The starting design is a nanobody (VHH) of 113 residues, set against a largely helical surface of its target, a response regulator. Everything said here about structures and outcomes comes from a model's predictions, and none of it from experiment.

Target sequence: MTGDDIFKGKKILVVDDERDVLETLEELLDEFDIETASTFESAIELMESKAYDAAILDIMGVKGFDLLEIAAEKKIPVLMLTAHGLNPDNLVGSIKLGAKSYIPKEKMSEIDIYLKEVLIAQEKGIEKPGNWFARLGSFFDNRFGEGWKNKDKRFWEEFDRTFEVSKDELEKIM

Starting nanobody: DVQLVESGGGLVQPGGSLRLSCAASESIFEFLSFAWYRQGPGEQRELVAVIFGDDSIEYADSVKGRFTISRDNAKNMVYLLMSNLRPEDTAVYYCNRYYGDPWGQGTQVTVSS

Backbone model:
Amino acid sequence: MTGDDIFKGKKILVVDDERDVLETLEELLDEFDIETASTFESAIELMESKAYDAAILDIMGVKGFDLLEIAAEKKIPVLMLTAHGLNPDNLVGSIKLGAKSYIPKEKMSEIDIYLKEVLIAQEKGIEKPGNWFARLGSFFDNRFGEGWKNKDKRFWEEFDRTFEVSKDELEKIM
Amino acid sequence: DVQLVESGGGLVQPGGSLRLSCAASESIFEFLSFAWYRQGPGEQRELVAVIFGDDSIEYADSVKGRFTISRDNAKNMVYLLMSNLRPEDTAVYYCNRYYGDPWGQGTQVTVSS
């Protein structure tokens, strides 16, 4: 998977109200066709006028859950990337609204790994990829505190049953 | 699907008050933004007030200081308290997601002396 890989030409919408974050993501994802928006309104205009292979959305400052609902309706796979919106309720809400992953901004340097996993899952028809959650499990435990899943135990039992984790498959093509 | 049902409209005199209610059917209510819109006779539908998922609020200039939007996440309710009503506030009032379709039936508010 080199110069002719499946990621060439993919168009990614990135929405965050912080310019430094947008600039960093453009650098980290320079193999993709990145378009940026810093407000809810400009993100909506772009999604109405153009097609995207994926979107990376912050929660805070850009009405990220409303954008997530709109993107999901348009069948655009979404990765949430957030710092101030990082809590268990927002993680659960993101999944319920159809996000493909929920990534802390502290892990932004690895965003290309998460984005590529979402794009591969989309190509292979994997509706609910779970590899991101496996990678971030210890981070969430440390950040949210042990037992944080107990509040939403039924939700997490269903998540464990329905989300697909294919670390070996994804490593074969990365 | 989020289903939204408006209620609380009626006939009221100028200077009076009404509280409109909007009931939602979904448990994801607290993450989304909701808005009240209105459409007067022969007019286009206009935004009146919005309450965002982070509980920040915006109002149309025409209603600032007279209308108050609020939400109750435990009951999945959005409210619009309308005070000091004027004849020009006469309209069908709609509750919807801030960026949503389709529209419900609305609730009629009529302000006349």

Residues are numbered sequentially along each chain, not by an antibody scheme. All three CDR loops reach the target. In CDR1, Ile28 lies against target Lys96 and Leu97, Phe31 covers target Phe65, Asp89 and Gly93, and Leu32 meets target Glu69 and Leu97. The binder's Ser33 hydrogen bonds to target Asp66 through both backbone and side chain. In CDR2, Phe52 rests on Lys63, in a target loop. In CDR3, Arg97 forms a salt bridge with target Glu69, Tyr98 touches target Phe40, and Tyr99 sits on target Ile44 and Ile70.

Each step edits the binder and is compared with the baseline, meaning the best design so far. To begin with, that is the starting design.

Per the model, p.Phe52Tyr together with p.Tyr98Ile probably boosts affinity for the target. Tyr52 rests on target Lys63 as phenylalanine did, with a hydroxyl added to the ring. In CDR3, Ile98 keeps the contact with target Phe40 and also packs against target Asp66, so a compact, branched side chain may fit this spot better than a long aromatic one. This step alone cannot divide the credit between the edits. Both enter the baseline.

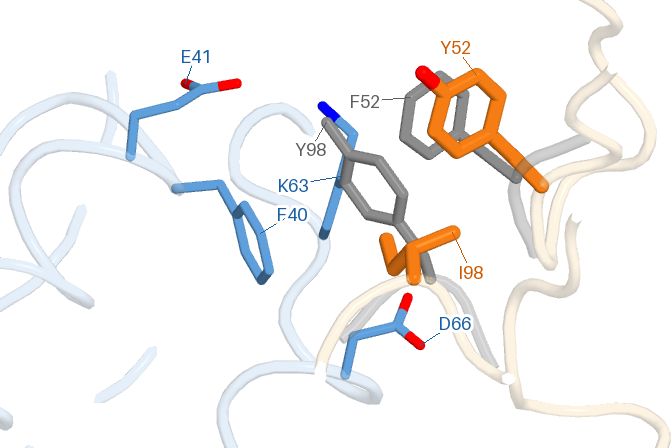
The edits p.Tyr98Ile and p.Phe52Tyr near target Phe40, Lys63 and Asp66, with old side chains in gray, new ones in orange and target residues in blue, as in all the close-ups. Throughout, dashed lines are the polar contacts of just the one model drawn; the discussion ignores those that don't recur across predictions.

The pair p.Phe31Asn and p.Ile98Asn may render the binder, relative to the baseline, far less potent at binding in the prediction. Phe31 normally spreads its ring over target Phe65, Asp89 and Gly93, while Ile98 lies against target Phe40 and Asp66. With asparagine at both positions, the model cannot place the binder reliably. Small polar amides are likely poor substitutes for side chains that meet aromatic rings, though either edit could be responsible. Neither is kept.

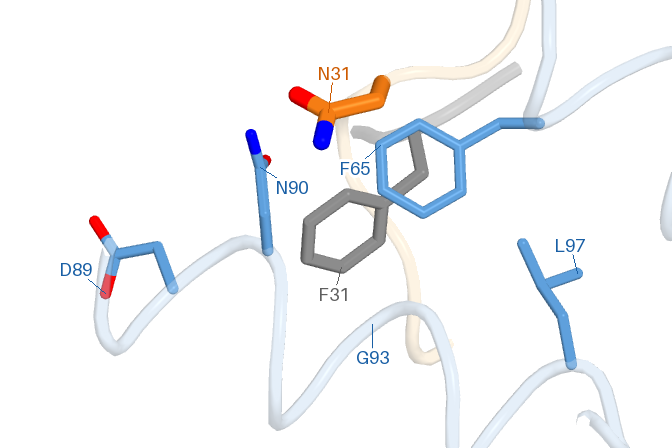
The edit p.Phe31Asn, laid onto the earlier design's pose, near target Phe65, Asp89, Gly93 and Leu97.

Introduce p.Tyr99Phe and what you get is a steep decline in predicted binding. In the current baseline, Tyr99 of CDR3 packs against target Ile44, Glu48 and Ile70, and hydrogen bonds to Glu48. Phenylalanine retains only the contact with Ile70. Notice that removing just a hydroxyl costs packing as well as the hydrogen bond, which suggests that the bond holds the ring in position. Tyr99 stays.

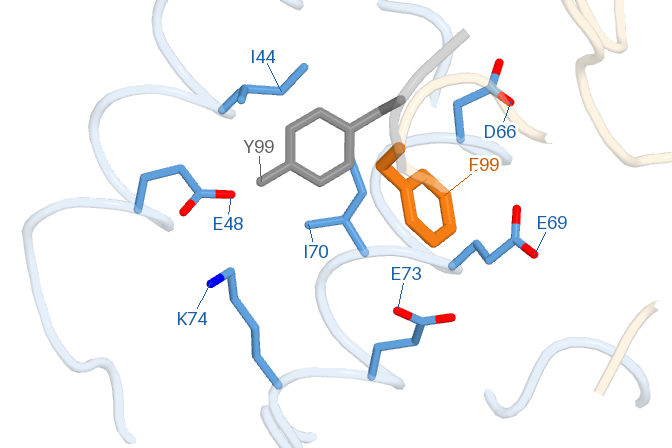
The edit p.Tyr99Phe among target residues including Ile44, Glu48 and Ile70.

Computed for p.Glu26Arg: essentially unaltered binding to the target. This CDR1 position makes no lasting contact with the target as either glutamate or arginine. Reversing a charge presumably matters little when it has no partner nearby, and the baseline keeps Glu26.

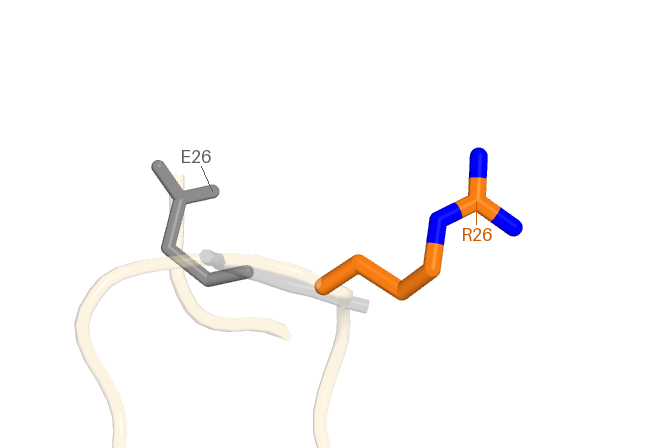
The edit p.Glu26Arg, with no target residue close enough to be drawn.

If you make p.Ser33Val in this binder, predicted binding goes down sharply. Ser33 holds target Asp66 through its backbone and its hydroxyl, and the valine variant has no dependable bound arrangement. Valine cannot donate a side-chain hydrogen bond, and it would put a branched hydrocarbon beside a carboxylate. The missing hydroxyl or the extra bulk could explain the result. The edit is dropped.

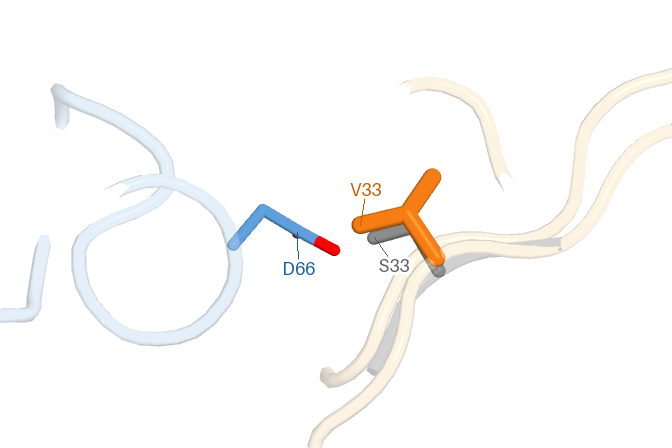
The edit p.Ser33Val, laid onto the earlier design's pose, beside target Asp66.

According to the model, p.Phe31Val with p.Ile98Arg probably lowers affinity a great deal. No convincing complex emerges, so there are no new contacts to read. Valine is nonpolar, but may be too short to span target Phe65, Asp89 and Gly93 as Phe31 does. Arginine at binder position 98 could in principle pair with target Asp66, yet it also brings a long, charged chain to where isoleucine meets target Phe40. The two effects cannot be separated, and the baseline stands.

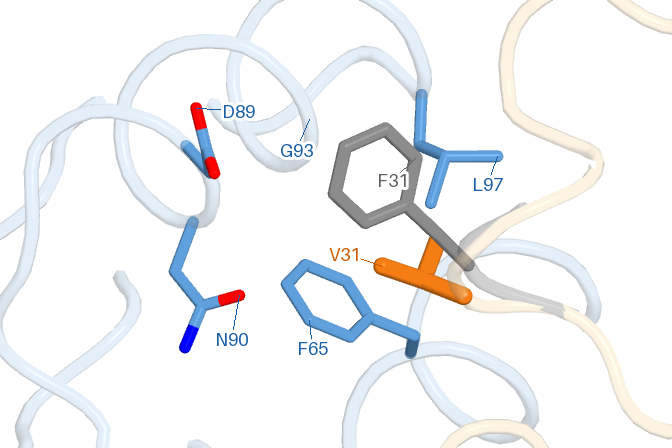
The edit p.Phe31Val, laid onto the earlier design's pose, near target Phe65, Asp89, Gly93 and Leu97.

The edit p.Ser33Ala may leave the binder much less potent than the baseline, by the model's estimate. As with valine, the binder has no settled position on the target. Alanine is smaller than serine, so crowding cannot account for both results. What the two replacements share is the lack of a hydroxyl, and we can infer that the side-chain hydrogen bond to target Asp66 is an anchor. Ser33 remains.

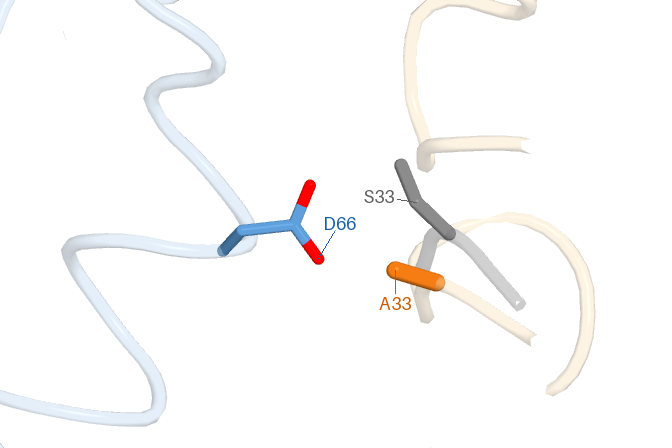
The edit p.Ser33Ala beside target Asp66.

Bring in p.Arg97Thr and the result is a large drop in computed binding. Arg97 in CDR3 lies along target Glu69 and forms a salt bridge with it, whereas the threonine variant cannot be positioned with any certainty. Threonine has neither the reach nor the positive charge of arginine, and this acidic stretch of helix probably calls for both. Arg97 is retained.

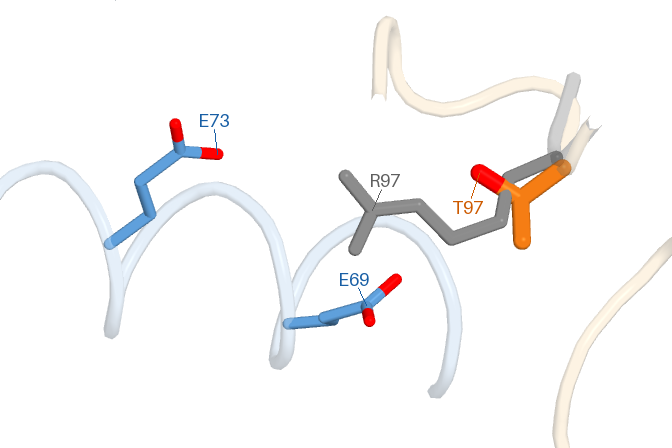
The edit p.Arg97Thr, laid onto the earlier design's pose, near target Glu69 and Glu73.

Computed for p.Phe31Asn combined with p.Tyr52Gly: much weaker binding. One edit removes the CDR1 ring that covers target Phe65, Asp89 and Gly93. The other strips away the CDR2 side chain that rests on target Lys63, and may loosen that loop. The model finds no trustworthy complex, and both edits are discarded. Every variant so far without a ring at binder position 31 has fared badly, but each carries a second edit, so the case for that ring is circumstantial.

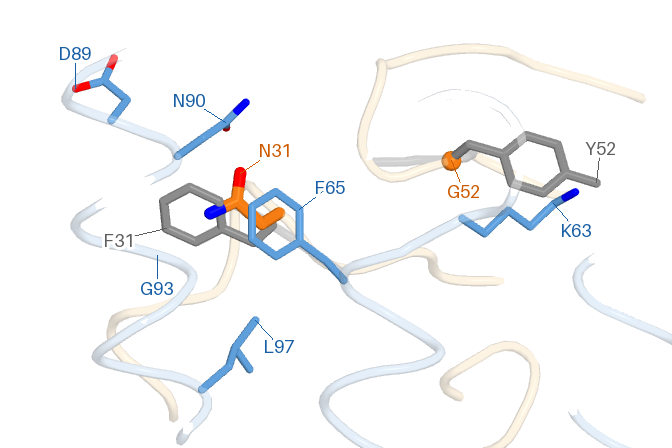
The edits p.Phe31Asn and p.Tyr52Gly, laid onto the earlier design's pose, near target Lys63, Phe65, Asp89 and Gly93.

If you make p.Asp101Lys, predicted binding to the target goes up. Asp101 in CDR3 has no persistent contact with the target, but lysine reaches target Glu69 and Glu73 and forms salt bridges with them. The binder's Arg97 also adjusts, giving up its packing against Glu69 and gaining a salt bridge to target Asp66. The likely reason for the gain is that a long, positive side chain replaces a negative one facing a row of carboxylates. Lys101 joins the baseline.

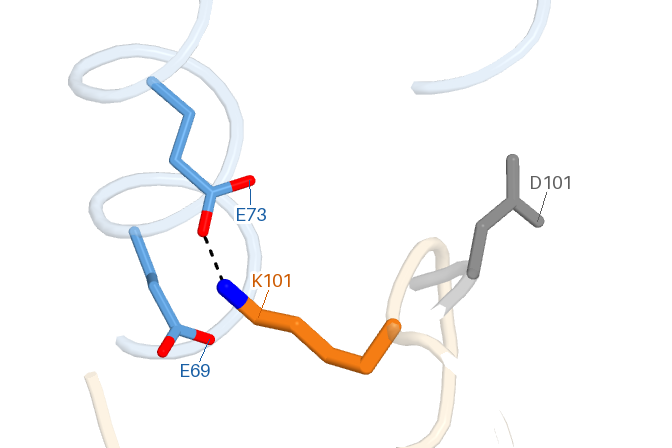
The edit p.Asp101Lys near target Glu69 and Glu73.

Per the model, p.Tyr52Phe together with p.Ile98Tyr probably lowers affinity by a wide margin. These edits restore the starting residues at both positions. Phe52 still rests on target Lys63, while Tyr98 touches target Phe40 but gives up isoleucine's contact with target Asp66. Next door, the binder's Tyr99 loses its packing against target Ile44 and Glu48. A bulky residue at 98 may disturb its neighbor, although the edit at 52 could also contribute. Tyr52 and Ile98 stay.

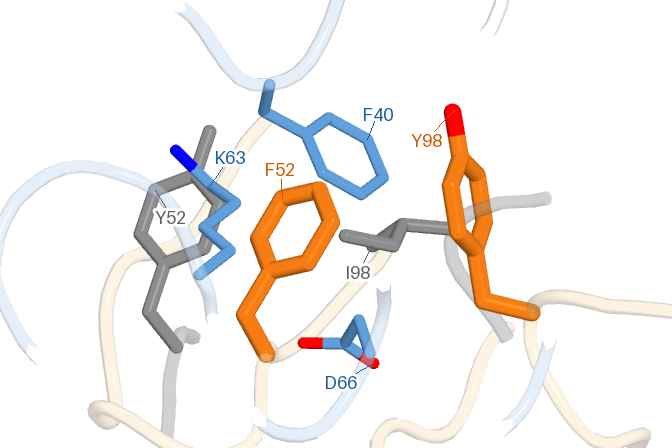
The edits p.Ile98Tyr and p.Tyr52Phe near target Phe40, Lys63 and Asp66.

Made on the baseline that now carries Lys101, p.Glu26Arg may render the binder about equally potent in the prediction. Glutamate has no stable contact here, and arginine only grazes target Lys96. So marginal an encounter, and one between like charges, seems to offer nothing. The edit is not adopted.

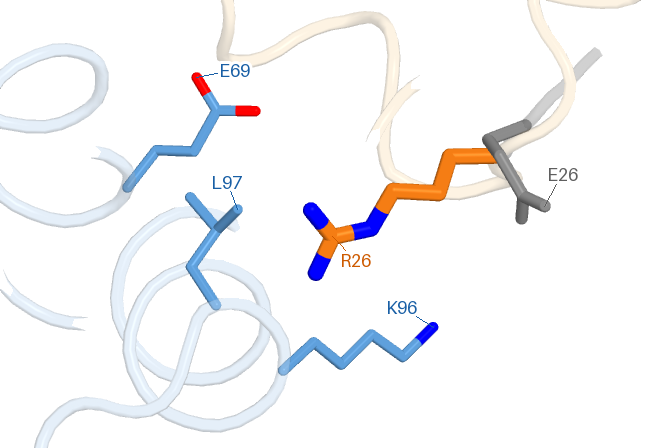
The edit p.Glu26Arg near target Glu69, Lys96 and Leu97.

Introduce p.Ile28Ala and what you get is an improvement in modelled binding. Isoleucine at this CDR1 position lies against target Lys96 and Leu97, and alanine keeps only Leu97. The contacts do not explain the gain, since one disappears and none is added. A smaller side chain might let the loop settle more comfortably, but that is conjecture. Ala28 is carried forward.

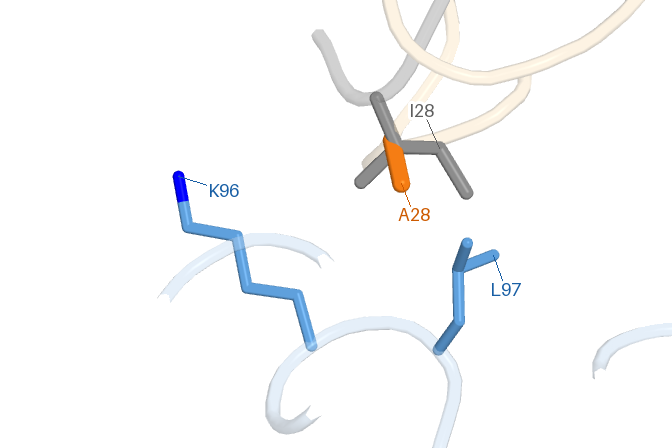
The edit p.Ile28Ala beside target Lys96 and Leu97.

Computed for p.Leu32Met: weaker binding to the target. Leu32 in CDR1 touches both target Glu69 and target Leu97, whereas methionine keeps Glu69 and loses Leu97. Both side chains are hydrophobic and similar in size, so shape is the likely difference: branched leucine appears to meet Leu97 in a way that the flexible, unbranched methionine does not. The baseline keeps Leu32.

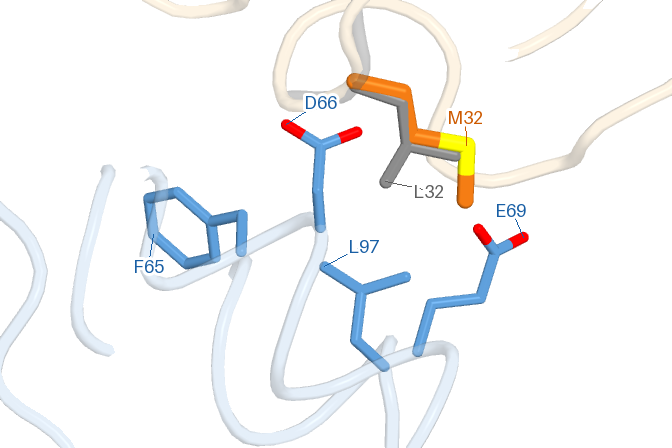
The edit p.Leu32Met among target Phe65, Asp66, Glu69 and Leu97.

If you make p.Ile98Tyr on its own, predicted binding goes down. Tyrosine again contacts target Phe40 without target Asp66, and the neighboring Tyr99 again loses its packing against target Glu48. This step isolates binder position 98 and shows that the model prefers isoleucine to tyrosine there, so Ile98 stays. The decline is smaller than when p.Tyr52Phe accompanied it. That hints at a contribution from Tyr52, though the two comparisons use different baselines.

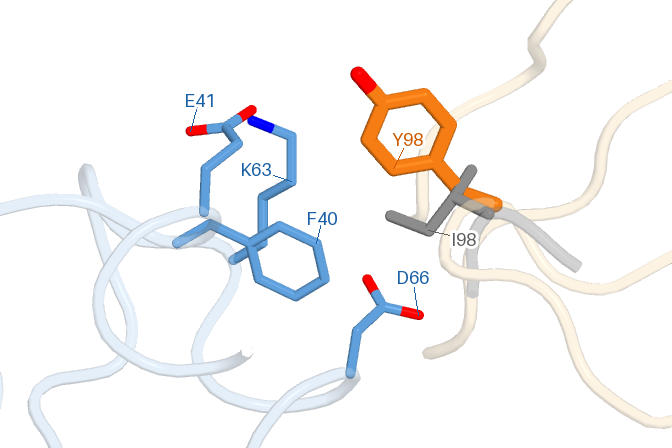
The edit p.Ile98Tyr near target Phe40, Lys63 and Asp66.

In the model, p.Phe31Tyr probably makes little difference to affinity. Tyrosine covers target Phe65, Asp89 and Gly93 just as phenylalanine does, and adds a hydrogen bond to the backbone of Asp89. The new bond brings no clear gain, perhaps because it only repays the cost of taking the hydroxyl out of water. Either ring appears to serve, and Phe31 stays.

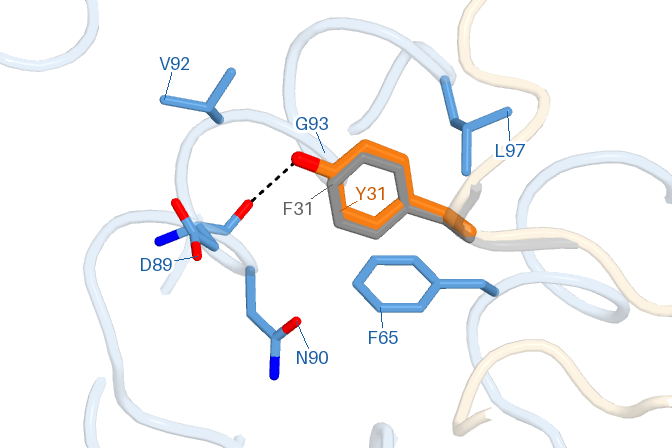
The edit p.Phe31Tyr among target residues including Phe65, Asp89 and Gly93.

The best design overall carries p.Ile28Ala, p.Phe52Tyr, p.Tyr98Ile and p.Asp101Lys. It is predicted to bind far better than the starting nanobody, with moderate confidence in the modelled interface.

Final nanobody: DVQLVESGGGLVQPGGSLRLSCAASESAFEFLSFAWYRQGPGEQRELVAVIYGDDSIEYADSVKGRFTISRDNAKNMVYLLMSNLRPEDTAVYYCNRIYGKPWGQGTQVTVSS

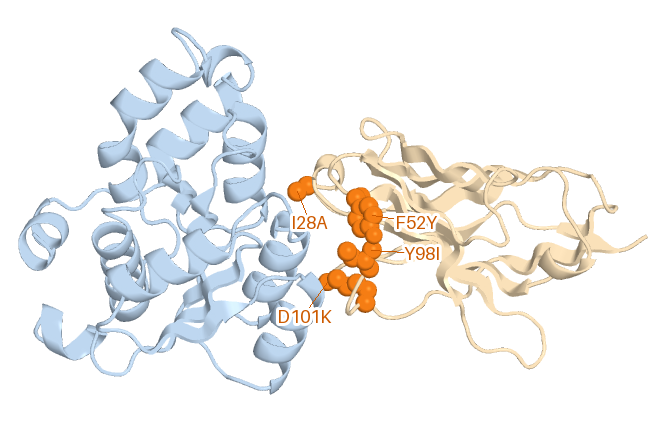
The whole final complex, with the target in pale blue, the binder in pale orange and the side chains that differ from the start as orange spheres.

What, then, does this target want from a binder? Along its acidic helix, the predictions favor long, positive side chains and a well-placed hydroxyl. In the final model, the binder's Arg97 pairs with target Asp66 and Glu69, Lys101 pairs with target Glu73, and Ser33 hydrogen bonds to target Asp66. The binder's Glu26 ends up near the like charge of target Glu69, but arginine at 26 brought no predicted benefit in either earlier baseline.

Around these polar contacts, the predictions favor particular shapes. Binder position 99 needs tyrosine, with its ring on target Ile44 and Ile70 and its hydroxyl on target Glu48. Position 98 does best with a compact isoleucine against target Phe40 and Asp66. Target Leu97 is well served by leucine at binder position 32 and a small alanine at 28. Less directly, the results support an aromatic ring at binder position 31, over target Phe65 and Gly93, and tyrosine at 52, against target Lys63.

The predictions argue against removing the hydroxyl from the binder's Ser33 or Tyr99, trading Arg97 for a short neutral residue, or leaving aspartate at 101. They also disfavor tyrosine at 98, methionine at 32 and, more tentatively, small nonaromatic side chains at 31.